Review of a minibinder against Alteromonas TonB

The starting design is a helical minibinder of 92 residues, modelled against the energy transducer TonB from Alteromonas. All structures and binding effects described here are computed, and none has been measured.

Target sequence: MKNLVCKGLVAACTVSCLTSMVSYAQSDKVVLQTDVIETLLVPESAEALSWERIEPEVLTMPRGIERAGARGCAIFSITIDENGEVDDITTETVVPSFGLRRHAKEYVSSWKWRAKSNGGIEETVLLRLDFCIGGATKEEVRQICLYQATLPCSNKRS

Starting design: MEALERFLRGRAIEEAVEEISYLATMIRSARRRARSYEDFVDAVIDFYGGEELEEFIEEFRRYAARGDRGVDEFIRAIEELLREAERRLRRR

The predicted pose of the binder on its target:
């Protein structure tokens, strides 16, 4: 008959426990959140900057960085020309460099700016970006990213 | 892992240790996030793709062609490189 069916309490419990543990582990897969924070280094505030970024208005993780689940930081010197286009990009630092250098530079290169009423003249900006991953919620990853932004963006430990 | 070793040649040992430590972590992160194995492979190739890592990507493709087992072997090779770099750092 169906003697292969686990009718014993111990056997049924063991199989159920193993099955439940496997299912539980799979159902607990957490998709970590991502965030991007800009820190203006020169000028030290958005109020002092004669330009406002209009594309993107809100920073989001670039697709290539998000798909990889990568994190890190980068510092760029960029020139906003009189047309509001990004020109003369210099990468001052990027950590880690593998992959992040190209994707972060491409991201910043795509930005568009509009002159404020007191602007419209070419301006060079030193800015830092922090690409963050972590947490189960946007609030959690924002806190992770705020902390990351306080650390040096460098490979050196000093 | 000759491509990775060539790319890291000339870097300070502290920088090399940090860069290598990110590779395994990021490949694992991409695998965990991907909706399919094909999306995972594409994400890694897209992220690391570019001028200076062509041979690294070629090596990854060969390992990834063997599925998750190949990827595990690739990550293990990276981790072996990391341990070697860390040993060299400690000797200094």
């Amino acid at each position: 008959m169906k003697n292969l069916v686990c009718k014993g309490l111990v056997a049924a419990c063991t199989v159920s426990c193993l099955t439940s543990m496997v299912s539980y582990a799979q159902s607990d897969k957490v998709v970590l959140q991502t965030d991007v924070i800009e820190t203006l280094l020169v000028p030290e505030s958005a109020e002092a900057l004669s330009w406002e970024r209009i594309e993107p208005e809100v920073l989001t993780m670039p697709r290539g960085i998000e798909r990889a689940g990568a994190r890190g930081c980068a510092i760029f010197s960029i020139t906003i020309d009189e047309n509001g286009e990004v020109d003369d990009i210099t990468t001052e630092t990027v950590v880690p460099s593998f992959g992040l250098r190209r994707h972060a530079k491409e991201y910043v290169s795509s930005w568009k700016w509009r002159a404020k009423s007191n602007g419209g003249i070419e301006e060079t900006v030193l800015l830092r970006l922090d690409f963050c991953i972590g947490g189960a919620t946007k609030e959690e990853v924002r806190q992770i990213c705020l902390y990351q932004a306080t650390l040096p963006c460098s490979n050196k430990r000093s | 892992m000759e491509a990775l070793e060539r790319f890291l040649r000339g870097r300070a040992i502290e920088e090399a240790v940090e860069e290598i430590s990110y590779l395994a972590t990021m490949i694992r992160s991409a695998r965990r996030r991907a909706r399919s194995y094909e999306d995972f492979v594409d994400a890694v190739i897209d992220f690391y793709g570019g001028e200076e890592l062509e041979e690294f990507i070629e090596e990854f493709r060969r390992y990834a062609a063997r599925g998750d087992r190949g990827v595990d072997e690739f990550i293990r090779a990276i981790e072996e490189l990391l341990r070697e770099a860390e040993r060299r750092l400690r000797r200094r």

The binder sits across two stretches of the target, mainly using its second and third helices. At the target's 96–99 loop, binder residues F7, L8, L23, Y48 and L53 gather around F98, while binder E19 hydrogen-bonds to the loop. At the target's 65–70 stretch, binder S29, A30 and R33 make hydrogen bonds to the backbone. Binder F47 bridges the two, lying against target I65, A68, A70, G99, L100 and H103, and the backbone of binder D46 bonds to target R102 and H103.

Each mutant is made from the current lead, initially the starting design, and compared with it. All changes are in the binder.

Mutant 1. E15R+Y48R replaces a glutamate resting on target N155 and a tyrosine lying against target F98. The predicted change in binding is a large decrease, and the lead stands. The mutant has no reliable pose. Arginine at 48 would put a charge into the nonpolar cluster around F98, close to target R102, which is a plausible cause, though the charge reversal at 15 could contribute.

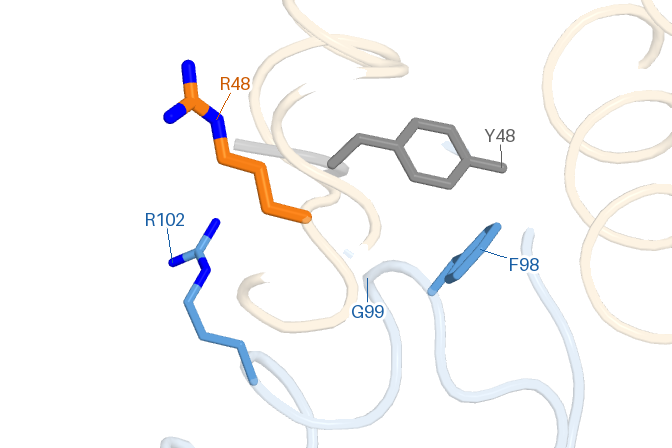
Y48R laid onto the earlier design's pose near target F98, G99 and R102, with the old side chain gray, the new one orange and target residues blue. The close-ups each come from a single predicted structure, whose polar contacts are dashed; the text follows the consensus of the predictions, so the two can differ.

Mutant 2. R33V+D46S changes two charged residues. R33 bonds to the backbone of target L32 and E66, forms a salt bridge with E66 and touches I133, while D46 bonds through its backbone to target R102 and H103. As a result of the pair, much predicted affinity is lost, and neither change is kept. The model cannot place the binder with confidence. Valine lacks arginine's reach and hydrogen-bond donors, and serine removes a negative charge near R102, so either could be responsible.

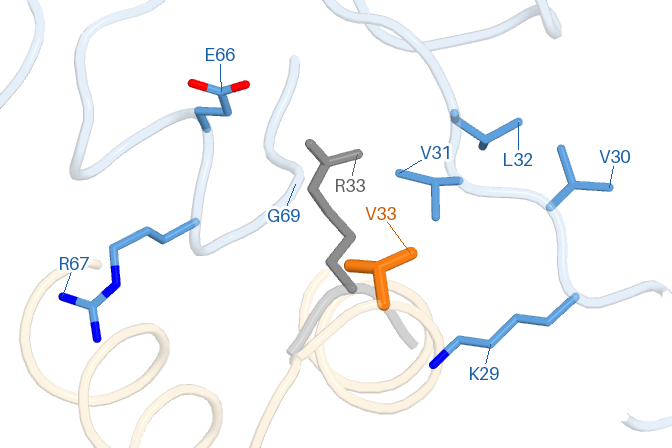
R33V laid onto the earlier design's pose, near target L32, E66, R67 and G69.

Mutant 3. F7L+L23F exchanges the side chains of two residues that both touch target F98. Versus the current lead, it is predicted to bind better, and it becomes the new lead. Both new residues still meet F98. Binder Y48 and E51 now reach target G99, and binder E19 gains a hydrogen bond to target N155 while giving up its contact with P96 and its bond to the F98 backbone. Binder R32 loses its backbone bond to target K29. Moving the aromatic ring to 23 probably improves the fit around F98, but the two changes cannot be credited separately.

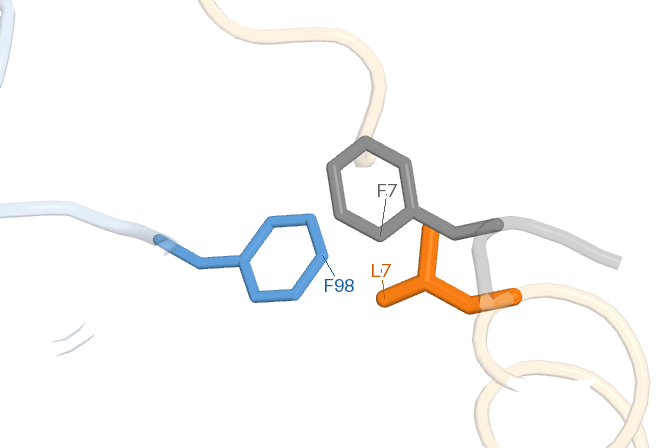
F7L beside target F98.

Mutant 4. S29H+R33V alters the serine that bonds to the backbone of target G69 and the arginine that holds target L32, E66 and I133. The computed binding change is a decrease, so the mutant is dropped. H29 keeps the G69 bond and reaches I133, but V33 only grazes the target, and binder A30 loses its backbone bond to target A68. Losing the arginine's polar contacts is the likeliest reason, consistent with mutant 2, although histidine may also disturb the close fit.

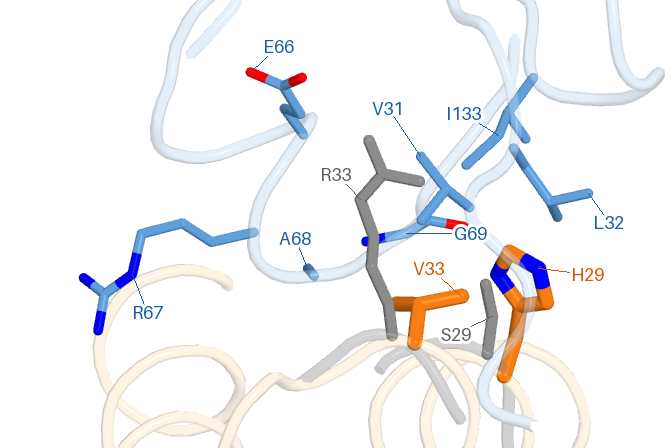
S29H and R33V near target L32, E66, A68, G69 and I133.

Mutant 5. L7V+F23Y changes two of the lead's contacts with target F98. Predicted affinity toward the target falls sharply, and the lead is unchanged. The pose shifts, and neither new residue holds a steady contact. Binder E19 loses its bond to target S97, and binder Y48 and E51 leave target G99. Valine may be too short to reach F98, and the tyrosine hydroxyl may be hard to accommodate in a tight nonpolar cluster.

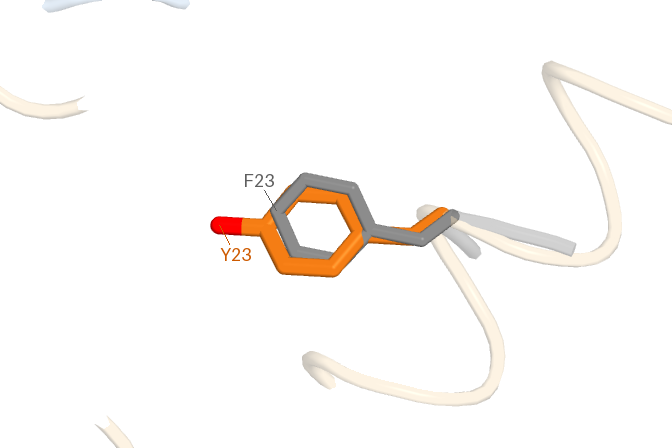
F23Y with the old binder laid onto the new pose, where no target residue is near enough to draw.

Mutant 6. E14W+F23E replaces a glutamate with no regular target contact and the phenylalanine against target F98. Compared with the current lead, it is expected to bind far worse and is set aside. No dependable pose emerges. The likelier cause is F23E, since a carboxylate is costly to bury against an aromatic ring, though the added tryptophan is not tested alone.

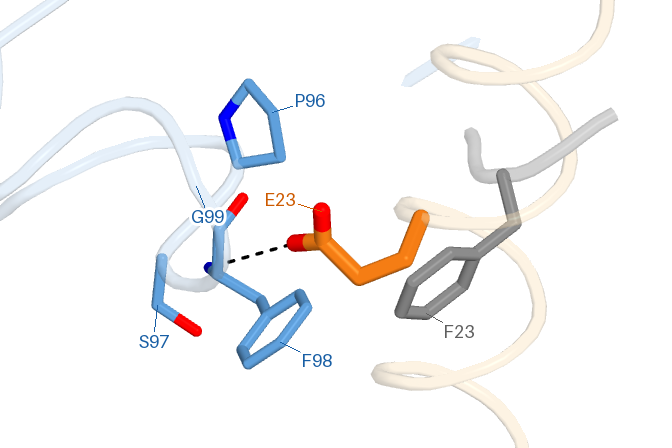
F23E near target P96, S97, F98 and G99.

Mutant 7. R11K+E14D changes a loop arginine that leans on target F98 and a glutamate that makes no lasting contact. The predicted binding change is essentially none, and the lead stays. K11 still lies against F98, D14 remains off the target, and binder R32 recovers its backbone bond to target K29. Both charges are preserved, and lysine's long aliphatic stem can probably do the same packing as arginine's.

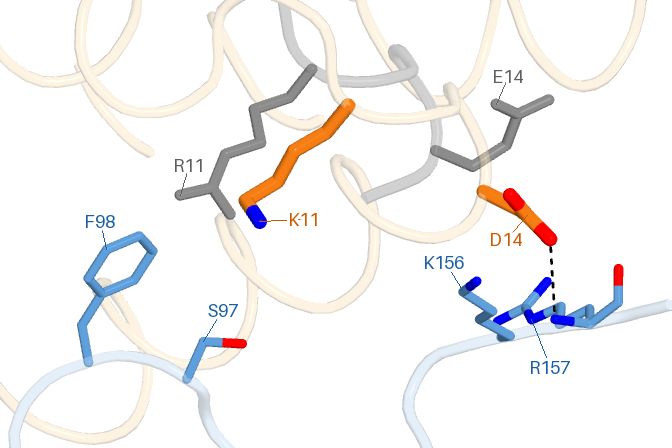
R11K and E14D with target S97, F98, K156 and R157.

Mutant 8. E2K+G49R replaces a glutamate with no steady target contact and a loop glycine whose backbone bonds to target R102. As a result, predicted affinity is gained, and both changes enter the lead. K2 stays off the target. R49 keeps the backbone bond but brings a like charge close to R102, and binder R32 bonds to target K29 again. These contacts do not explain the gain, particularly as the K29 bond also returns in mutant 7 without benefit.

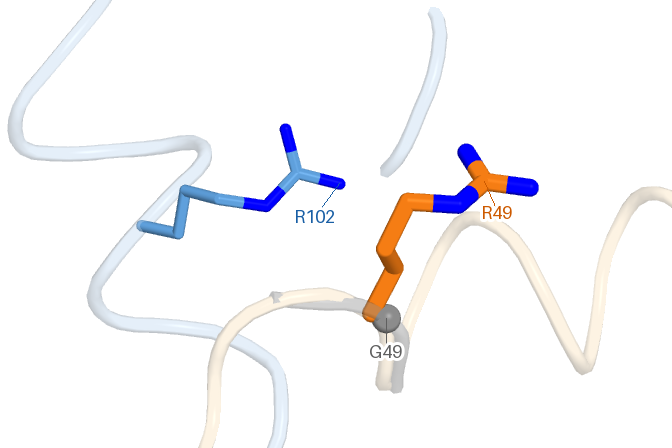
G49R beside target R102.

Mutant 9. R31Y+I75L changes an arginine that only brushes target K29 and a fifth-helix isoleucine with no regular target contact. Versus the current lead, it is predicted to bind about equally well, and it is not adopted. Y31 brushes K29 in the same way, and L75 stays clear of the target. Neither position appears to contribute much to the interface.

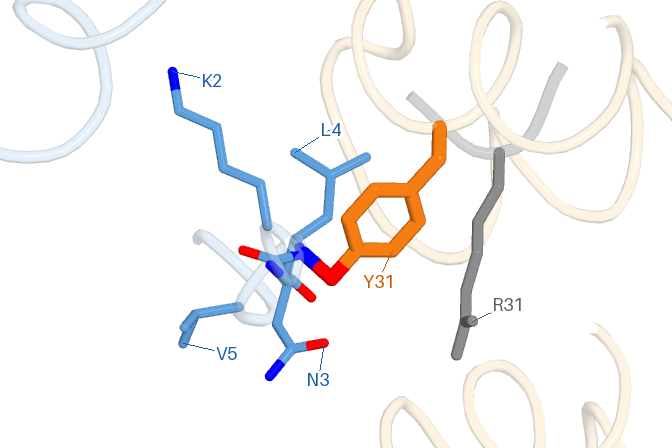
R31Y with target K2, N3, L4 and V5.

Mutant 10. R11W+L53Y puts aromatic rings at two loop positions that touch target F98. The modelled change in binding is a decrease, and the lead holds. W11 lies against target S97 and F98, while Y53 meets F98 and G99 and bonds to the G99 backbone. Binder E15, E19 and Y22 also pick up contacts. However, binder F23 leaves F98, and binder S29 and A30 lose their bonds to target G69 and A68. The larger rings seem to crowd the cluster and ease the second helix out of place, so the new contacts come at the expense of more useful ones.

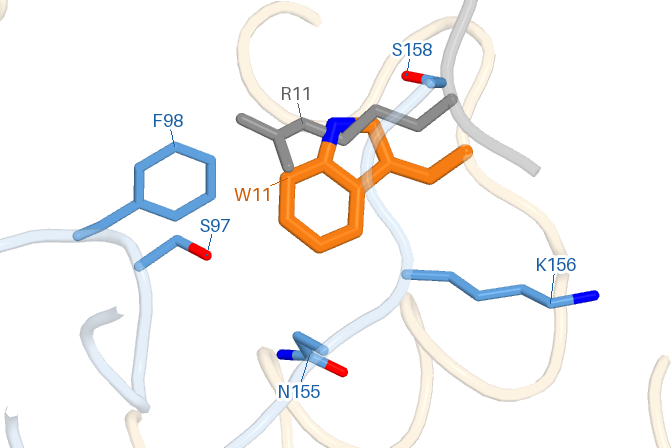
R11W near target S97, F98, N155 and K156.

Mutant 11. R31Y+A77E again changes the arginine at the fringe of target K29, this time with a fifth-helix alanine that has no steady target contact. Computed affinity is neither appreciably gained nor lost, and the lead is retained. Neither new residue engages the target, and binder R32 loses its backbone bond to K29. Together with mutants 3 and 7, this suggests that the bond matters little.

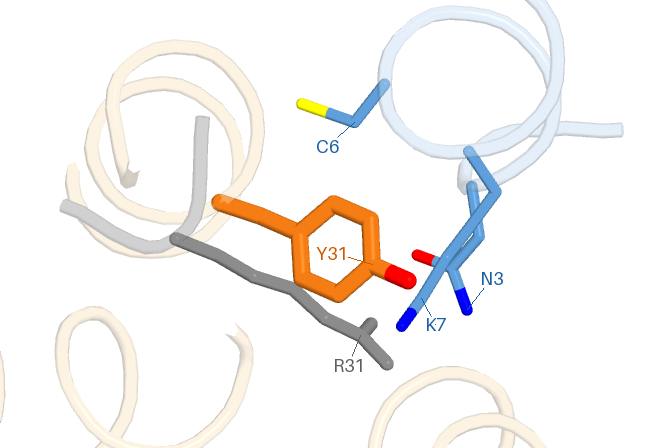
R31Y with target N3, C6 and K7.

Mutant 12. F23A+R28E removes the ring that meets target F98 and reverses the charge of an arginine with no lasting target contact. Against the current lead, it is predicted to bind worse and is not carried forward. Neither A23 nor E28 holds a contact. Binder E19 trades its bond to target N155 for one to the F98 backbone, and binder Y22 leaves target V95 and bonds to the backbone of target R71. Alanine probably leaves a gap beside F98, in keeping with a preference for a large, fully nonpolar residue at 23.

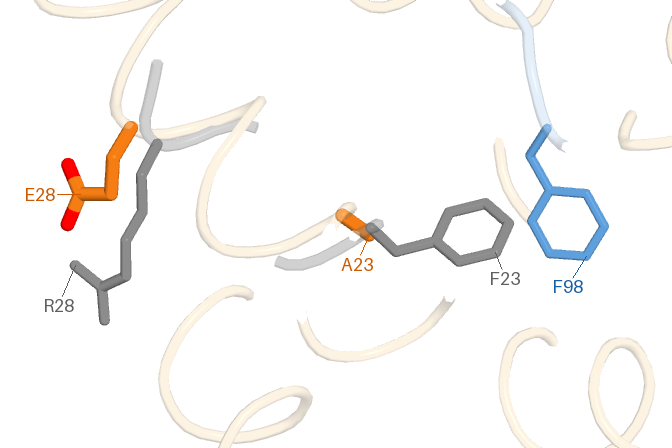
F23A and R28E with target F98.

Mutant 13. E18Q+A30R changes a glutamate salt-bridged to target R157 and an alanine that sits against target A68, bonded backbone to backbone. The predicted binding change is a steep decrease, and the mutant is discarded. Its placement on the target is uncertain. Arginine probably cannot fit where the two backbones approach so closely, and glutamine also gives up the charge pairing with R157.

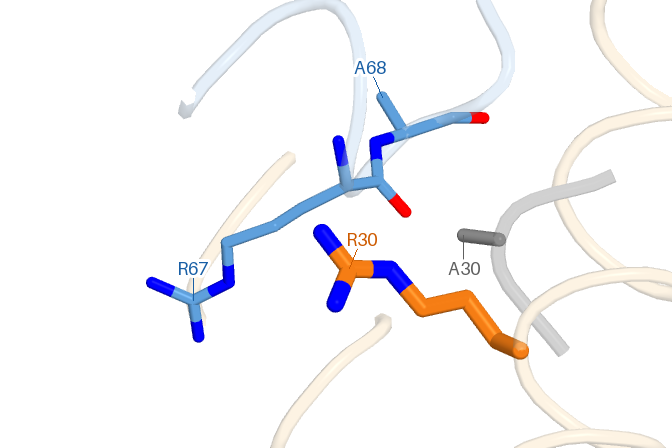
A30R beside target R67 and A68.

Mutant 14. M26K+D46E replaces the methionine on target A68 and the aspartate that, in this lead, forms a salt bridge with target R102 alongside its backbone bonds to R102 and H103. As a result, expected affinity drops greatly, and the lead remains. No trustworthy pose is found. Lysine would bring a charge onto a nonpolar contact, while glutamate keeps the negative charge but may carry it too far out for the same geometry.

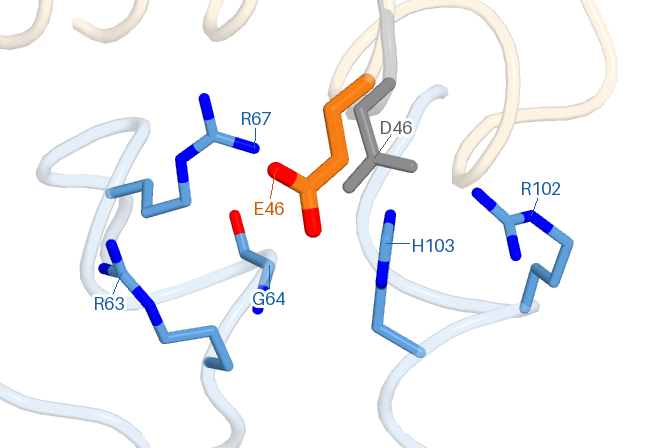
D46E laid onto the earlier design's pose, near target R67, R102 and H103.

Mutant 15. A30P+D39S changes the alanine bonded to target A68 and an aspartate in marginal contact with target R67. Versus the current lead, it is predicted to bind far worse, and neither change is taken up. The model settles on no convincing pose. Proline lacks an amide hydrogen and distorts helices, so it probably disrupts the backbone approach to A68. D39S is the less likely cause, given how little D39 touches.

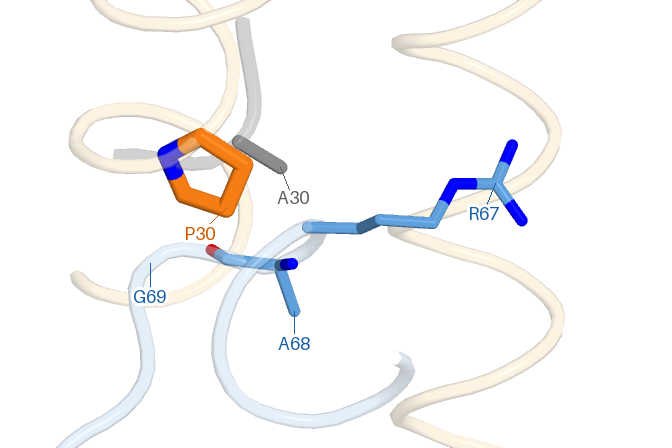
A30P laid onto the earlier design's pose, near target R67, A68 and G69.

Mutant 16. M26Y+D46T revisits the methionine against target A68 and the aspartate at target R102 and H103. The computed binding change is a large decrease, leaving the lead in place. The pose is again unreliable. Tyrosine may be too bulky and rigid for the methionine's space, and threonine is uncharged and less suited to a helix. Serine, glutamate and threonine at 46 all accompany large predicted losses, which suggests a need for aspartate's length and charge, but each comes with another interface change.

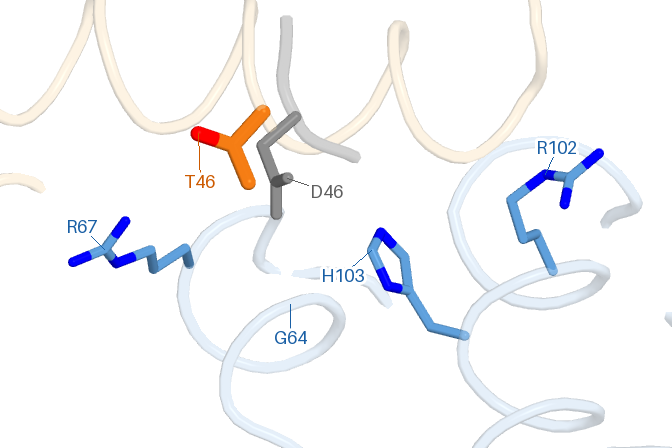
D46T near target G64, R67, R102 and H103.

Mutant 17. S29E+D42R replaces the serine bonded to the backbone of target G69 and an aspartate salt-bridged to target R67. With this pair, a great deal of predicted affinity is lost, and the lead does not change. No well-defined complex results. D42R would turn attraction to R67 into repulsion, and glutamate at 29, unlike serine or histidine, has no side-chain donor to offer a backbone carbonyl. Either could account for the loss.

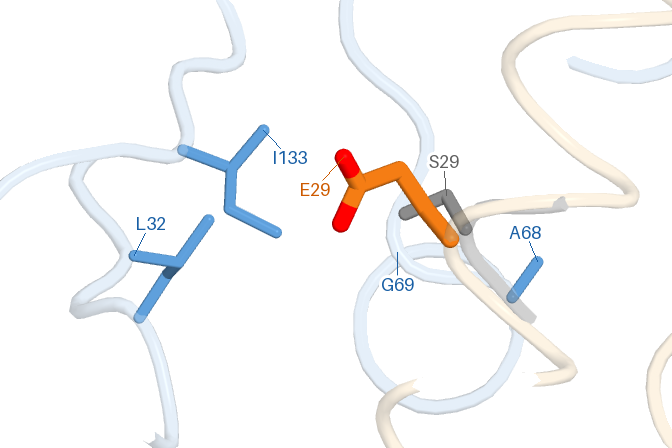
S29E laid onto the earlier design's pose, near target L32, A68, G69 and I133.

The best design overall is mutant 8, which carries E2K+F7L+L23F+G49R relative to the start. It is predicted to bind better than the starting design, and its interface is modelled with confidence.

Final design: MKALERLLRGRAIEEAVEEISYFATMIRSARRRARSYEDFVDAVIDFYRGEELEEFIEEFRRYAARGDRGVDEFIRAIEELLREAERRLRRR

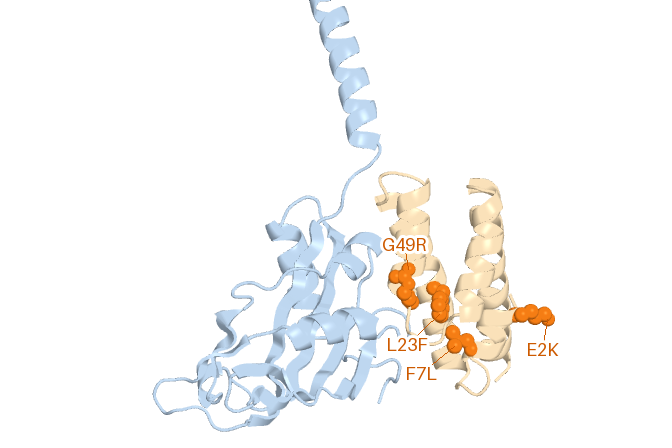
The whole final complex, with the target pale blue, the binder pale orange and the side chains that differ from the start as orange spheres.

The predictions favor a snug nonpolar cluster around target F98, with leucine at binder position 7 and phenylalanine at 23, supported by L8, Y48, L53 and the stem of arginine or lysine at 11. Binder F47 and E19 also make extensive contacts, but neither is varied, so their importance is inferred from structure alone.

Along the target's 65–70 stretch, the predictions favor flexible, nonpolar methionine at binder position 26, a small hydrogen-bonding residue at 29, alanine at 30 and arginine at 33 to reach the backbone of target L32 and E66. They also favor keeping the binder's acidic partners for the target's arginines: D42 for R67, D46 for R102 and E18 for R157. Binder K2 and R49 are worth keeping together, although their predicted benefit is unexplained, while positions 31, 75 and 77 tolerate the changes tried.

Because every mutant carries two changes, these preferences remain inferences. On that basis, the predictions argue against charge or a hydroxyl at binder position 23, shrinking 7 or 23, charge at 26 or 48, adding bulk at 11 and 53 together, a long side chain or proline at 30, and any change that breaks the close backbone contact with target A68 and G69.